Shaping a minibinder against a DksA C4-type domain-containing protein

The starting design is a 68-residue helical minibinder that rests its first and third helices against the target, a DksA C4-type domain-containing protein from Paenibacillaceae. Every structure here is computed, and every verdict on binding is drawn from those models rather than measured.

Target sequence: MKLELKEKLFTRFPWSIPDKSDTMSPWTQYTFECGDGWYQILWDMFTEIEEVYKNNGIKIKLTVGQIKQKFGELRVYIHDALPEVNELIVKYQEISVKICEGCGIESSIQRRVHYWTTLCDDCYDKRIEEARVGLG

Starting design: GNYDYDPKRDEPKPKEQLKDAKEFLSEKRSKLSKKVVKRMESLLKYLAKNPDDDDQLEELGMLEAVNA

Structure prediction before any mutation:
């Protein structure tokens, strides 16, 4: 995810900043290891997490580990959270396989032959071409 | 680890993915660059001992897709 979008997420949801940075800006190193197309679904998930804590009348208390793409799915690792947060993580993982990781369109294609992705055709072709050029 | 547990998670089975990659390499070896062959052989050796390394499993699959 590009730095501008990571900064917006961290500014709006400061509790989402991982604790494991021992040097430098935590904003550039550790989380949102996915495409820009999943920016909005992460915003929506974090909004629902805030509502869970608000509805329980308590301050947010949790530890964010990794947030990344693996095998075309959003993967969110959060610890010490209310049980409802786990249900939200599952909900948004299921949403992510319907949303292009590259551009955020809702009619994405799940590819599960060799390289598992959730990308529209244009974003997939771009990723394959970039990888082909990198192999030289 | 505890971070990998999710009953709704769908992901490739490492044993099946390694078998598929070995077959791909066997069939395509003469059409692949030396760099790609060397990298795939290195990944296959590593993943035989470290089948839970999702990053390296994804790279293996990407090499197949790019060179399919």
């Amino acid at each position: 995810m590009k730095l501008e979008l990571k900064e917006k997420l961290f500014t709006r949801f400061p509790w989402s900043i991982p604790d494991k940075s021992d040097t430098m800006s935590p904003w550039t190193q550790y989380t949102f290891e996915c495409g820009d197309g999943w920016y909005q679904i992460l915003w929506d998930m974090f909004t629902e997490i805030e509502e869970v804590y608000k509805n329980n009348g308590i301050k947010i208390k949790l530890t964010v580990g990794q947030i990344k793409q693996k095998f075309g799915e959003l993967r969110v690792y959060i610890h010490d959270a209310l049980p409802e947060v786990n249900e939200l993580i599952v909900k948004y993982q299921e949403i992510s396989v319907k949303i292009c990781e590259g551009c955020g369109i809702e009619s994405s294609i799940q590819r599960r032959v060799h390289y598992w992705t959730t990308l529209c055709d244009d974003c997939y072709d771009k990723r394959i071409e970039e990888a082909r050029v990198g192999l030289g | 680890g505890n971070y990998d547990y999710d009953p709704k998670r769908d992901e490739p089975k490492p044993k099946e993915q390694l078998k598929d990659a070995k077959e791909f390499l066997s069939e395509k070896r003469s059409k692949l660059s030396k760099k790609v062959v060397k990298r795939m052989e290195s990944l296959l050796k590593y993943l035989a001992k470290n089948p839970d390394d999702d990053d390296q499993l994804e790279e293996l699959g990407m090499l197949e897709a790019v060179n399919a």

The binder's first helix lies against target F71, H114 and W116, all in loops. Its third helix runs from target K70 and F71, past Y115, to the helical patch of I128, A131, R132 and L135. Each variant edits the binder and is compared with the baseline, the best design so far.

What do E11→K, D54→Y and G61→N do together? Binder E11 grazes target W116, D54 lies against target K70 and F71, and G61 brushes target H114 and Y115. Predicted affinity falls sharply. The variant has no reliable pose, so contacts cannot show which edit is responsible.

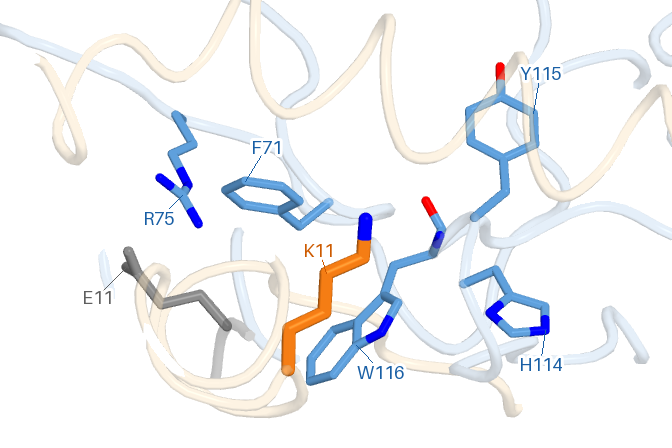
E11→K laid onto the earlier pose near target F71, H114, Y115 and W116, with the old side chain gray, the new one orange and target residues blue. Only one of the repeated predictions is pictured each time, with dashes for its possible hydrogen bonds; only those that persist from model to model count as bonds in the text.

What about D54→Y alone? It replaces the small acid beside target K70 and F71 with an aromatic ring, and is predicted to impair binding. The pose shifts, the tyrosine touches only F71, and binder E58 loses its hydrogen bond to that residue's backbone. The ring probably fits poorly in this arrangement.

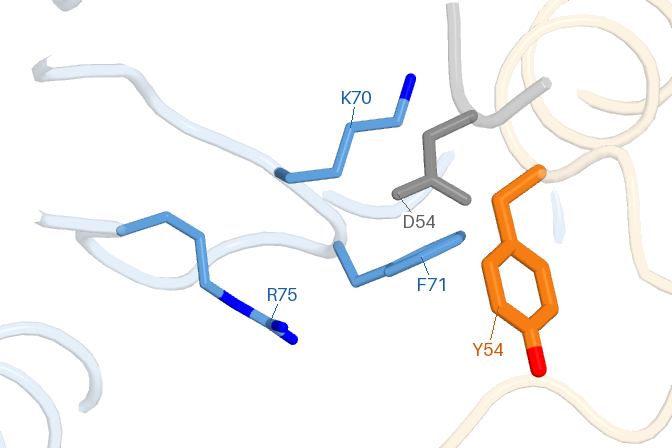
D54→Y with target K70, F71 and R75.

How do R9→E, K35→P and V66→I fare? Binder R9 has no steady partner, K35 in the second helix skims target L135, and V66 nestles against target I128, R132 and L135. The set is predicted to be deleterious, and no dependable pose emerges. Proline can disrupt a helix, but the edits cannot be separated.

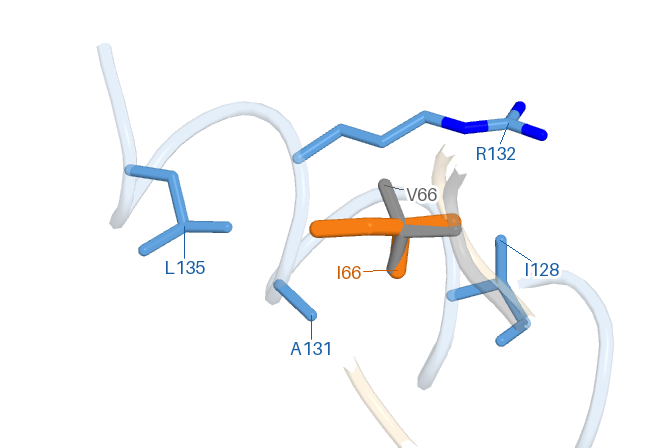
V66→I with target I128, A131, R132 and L135.

What follows from K13→H and P14→I? Neither first-helix residue has a lasting target contact. Predicted affinity rises, and this variant becomes the baseline. Binder H13 now packs against target F71 and W116, and I14 against F71. In the shifted pose, binder R9 reaches target E73 and Q93 and binder Y3 meets target I89, although the salt bridge from binder D55 to target K70 goes. Better coverage of the aromatic rings and removal of a helix proline may both contribute.

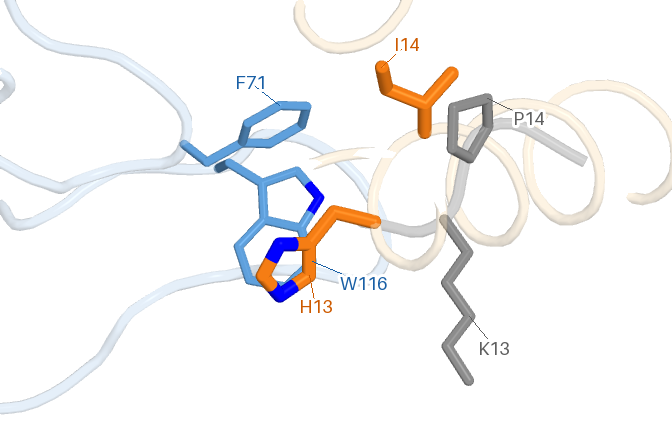
K13→H and P14→I with target F71 and W116.

What happens with A65→N and A68→L? Binder A65 rests on target Y115, while the terminal A68 has no steady contact. The pair is predicted to be neutral and is not kept. N65 hydrogen-bonds to the backbone of target V113 and touches H114, and L68 grazes both. Binder E58 gains a salt bridge to target R127, but binder M62 leaves target Y115, so gains and losses may cancel.

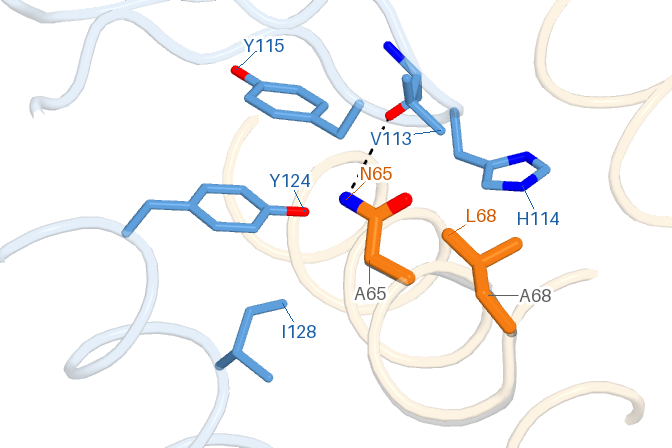
A65→N and A68→L with target V113, H114 and Y115.

What is the effect of R9→Y with D54→T? Binder R9 forms a salt bridge with target E73, hydrogen-bonds to Q93 and lies against the like-charged R75. Binder D54 now pairs with target K68 and K70. The edits are predicted to impair binding. The pose moves, leaving Y9 just brushing target R75 and T54 against target K70 and F71. Both positions give up salt bridges, a plausible cost.

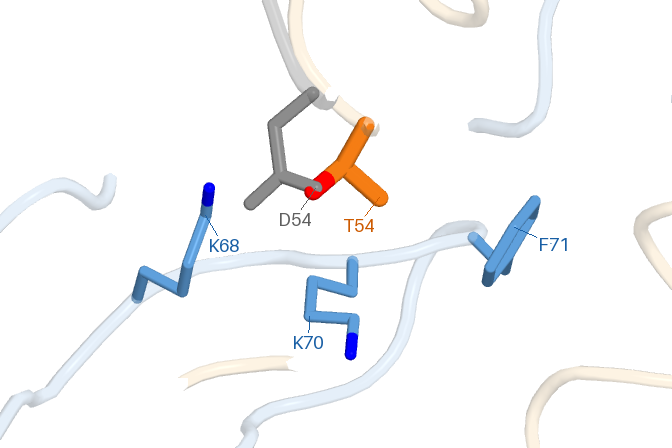
D54→T with target K68, K70 and F71.

And R9→S on its own? Here only the arginine that reaches target E73, R75 and Q93 is replaced. Predicted affinity falls. Serine makes no steady contact, and binder Y3 slips off target I89. This position appears to need reach and positive charge, which fits the tyrosine variant too.

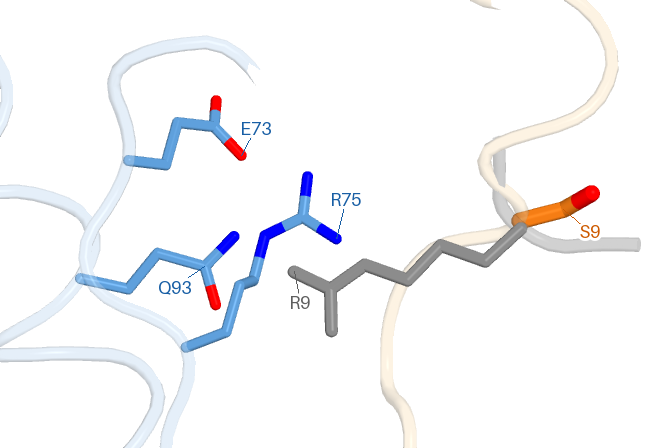
R9→S with target E73, R75 and Q93.

How does H13→M combine with D54→Y? Binder H13 covers target F71 and W116, and D54 pairs with target K68 and K70. Predicted affinity stays about level, so the baseline stands. M13 keeps the aromatic contacts and adds a backbone hydrogen bond to target W116. In a shifted pose, Y54 packs against target K70 and F71 and hydrogen-bonds to Q69 and the F71 backbone. Lost contacts, including binder L63 with target L135, may offset these gains.

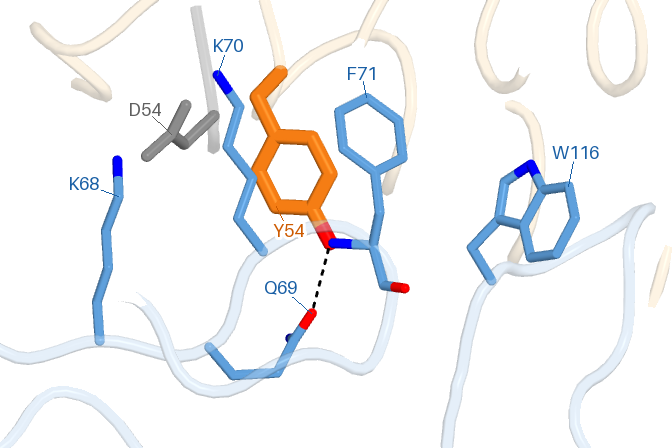
D54→Y with target K68, Q69, K70 and F71.

What comes of Y3→M, D54→F and E58→W? Binder Y3 lies on target N86 and I89, D54 pairs with target K68 and K70, and E58 packs against and hydrogen-bonds to target Y115. The combination is predicted to be deleterious. M3 finds no steady partner, while F54 touches target K70 and F71 and W58 stays on Y115. Packing alone seems not to repay the lost polar bonds, though no edit is isolated.

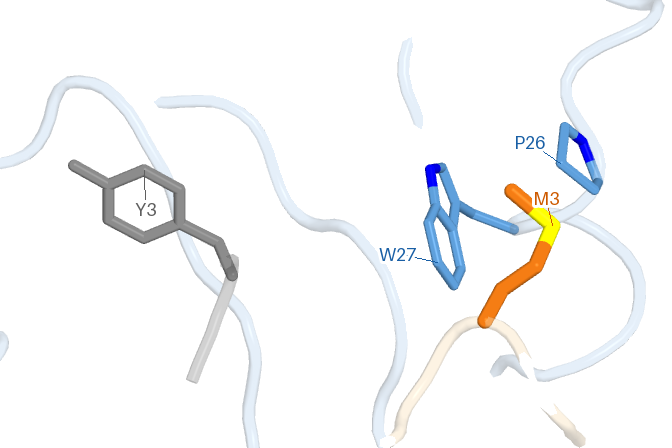
Y3→M, with the old binder laid onto the new pose, near target P26 and W27.

What does L63→M change? The binder's leucine sits against target L135. The swap is predicted to be neutral and is left behind. Methionine only grazes L135, while binder Y3 gains a backbone hydrogen bond with target I78. This site seems to tolerate either hydrophobic side chain.

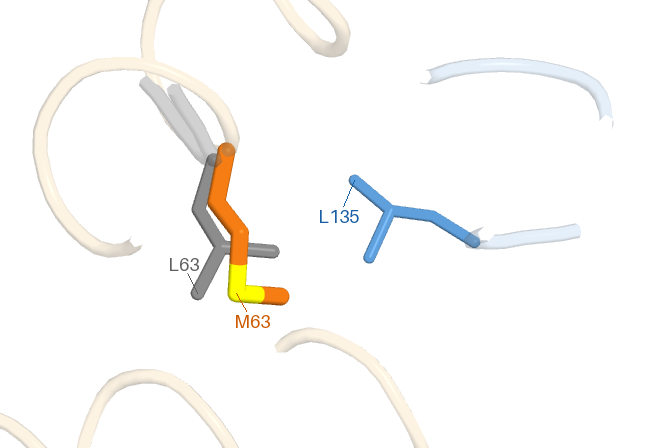
L63→M with target L135.

Where do Y3→L, G61→A and M62→Y lead? Binder Y3 contacts target N86 and I89, G61 skims target H114 and Y115, and M62 rests on target Y115 and A131. They are predicted to impair binding severely. L3 has no steady contact, and binder D52 loses its salt bridge to target K70. Yet A61 and Y62 both pack against target Y115, and Y62 adds I128 while keeping A131. The contacts do not explain so large a drop.

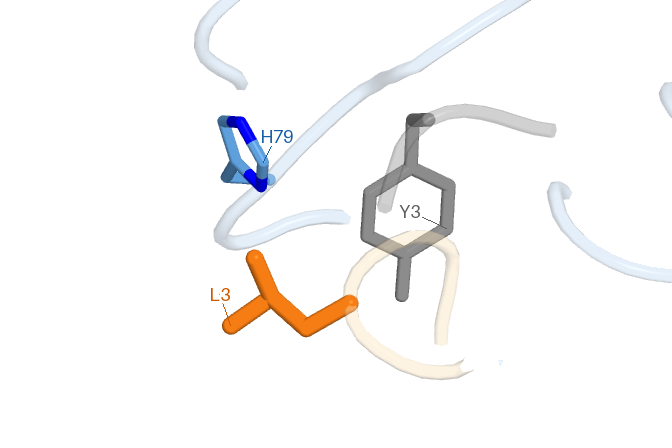
Y3→L, with the old binder laid onto the new pose, near target H79.

How does D54→Y alone behave on the baseline carrying H13 and I14? The aspartate again gives up its salt bridges to target K68 and K70. The edit is predicted to improve binding and joins the baseline. As the pose shifts, Y54 packs against target K70 and F71 and hydrogen-bonds to Q69 and the F71 backbone, while binder D4 picks up target K68.

The same edit was predicted to be deleterious in the starting design, so the first-helix edits probably set up a pose that suits both ring and hydroxyl. Its neutral showing alongside M13 also suggests that histidine is the better companion.

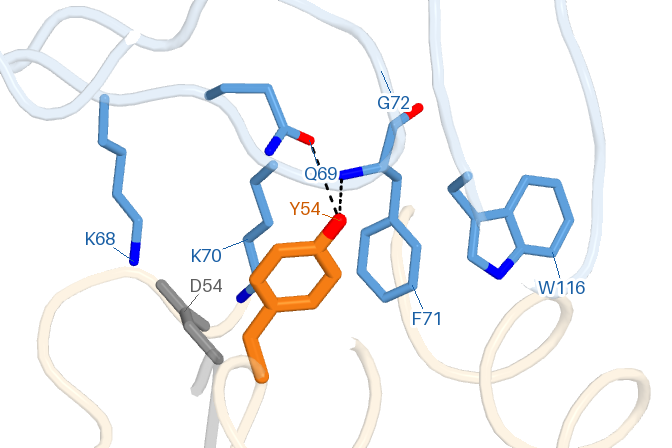
D54→Y with target K68, Q69, K70, F71 and W116.

What about lengthening an acid with D20→E? Binder D20 packs against target H114 and hydrogen-bonds to it. Predicted affinity is essentially unchanged, and the aspartate stays. Glutamate keeps the packing without the hydrogen bond, suggesting that this bond matters little.

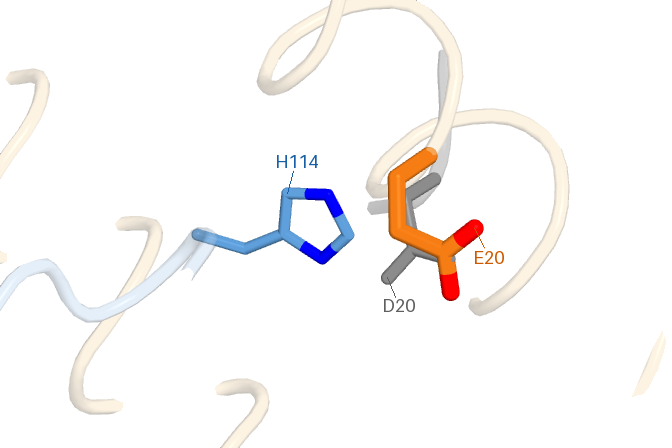
D20→E with target H114.

What do P7→K, G61→N and E64→A bring? Binder P7 has no steady contact, G61 brushes target H114 and Y115, and E64 grazes H114. The trio is predicted to be beneficial and is carried forward. N61 and A64 both settle against target H114, while K7 stays free. Binder D6 gains a salt bridge to target R75 and a hydrogen bond to Y77, as binder D4 lets go of target K68 and K70. Closer packing and another proline removed may help, but the credit cannot be divided.

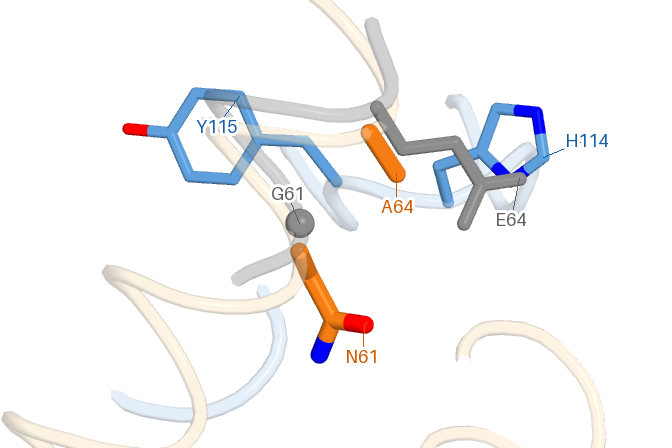
G61→N and E64→A with target H114 and Y115.

How does the design respond to G1→I and D10→I? Binder G1 makes a backbone hydrogen bond with target V76, and D10 forms salt bridges with target K70 and R75 while touching F71. Predicted affinity falls steeply, with no trustworthy pose. Losing the acid between those positive charges is a likely cause, though crowding at the chain's start could contribute.

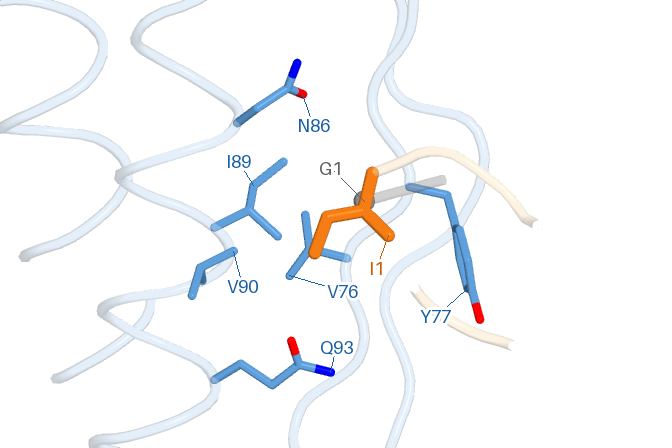
G1→I with target V76, Y77, I89 and Q93.

And what of Y3→N with D10→R? Binder Y3 now hydrogen-bonds to target Q66 and lies on Y77 and H79, while D10 bridges target K70 and R75. The pair is predicted to be strongly deleterious, and the pose is uncertain. Arginine would put positive charge between positive neighbors, and asparagine removes a ring, so either could be responsible.

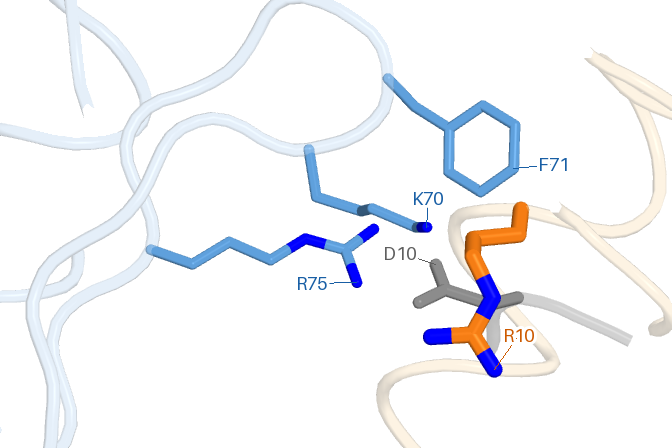
D10→R with target K70, F71 and R75.

The best design overall carries P7→K, K13→H, P14→I, D54→Y, G61→N and E64→A. It has a confidently modelled interface and is predicted to bind far better than the start.

Final design: GNYDYDKKRDEPHIKEQLKDAKEFLSEKRSKLSKKVVKRMESLLKYLAKNPDDYDQLEELNMLAAVNA

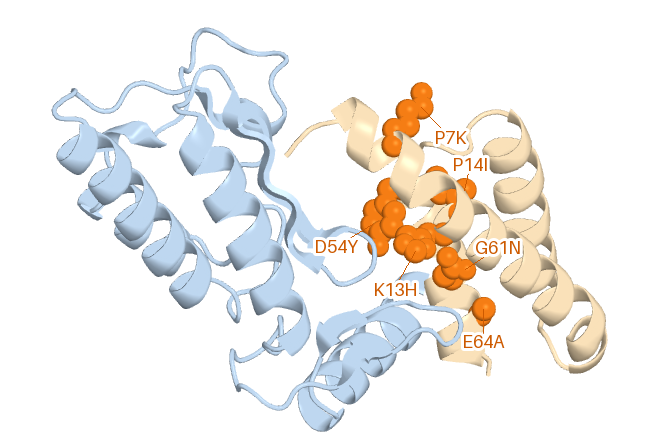
The whole final complex, with the target pale blue, the binder pale orange and side chains that differ from the start as orange spheres.

What, then, does this target want? The predictions favor covering its aromatic loop residues, with binder H13 on target F71 and W116, and binder Y54 and L57 on F71. Tyrosine at 54 is favored only with the edited first helix, where its hydrogen bonds can form. Compact side chains such as binder D20, N61 and A64 sit against target H114, and hydrophobic M62, L63 and V66 cover target Y115, A131, R132 and L135.

The predictions also favor matched charges: arginine at binder position 9 for target E73, and acids at 6 and 10 for target R75, with D10 also reaching K70. They argue against shortening R9 and, less certainly because other edits came along, against replacing D10 or Y3, or adding bulk at 58 or 62.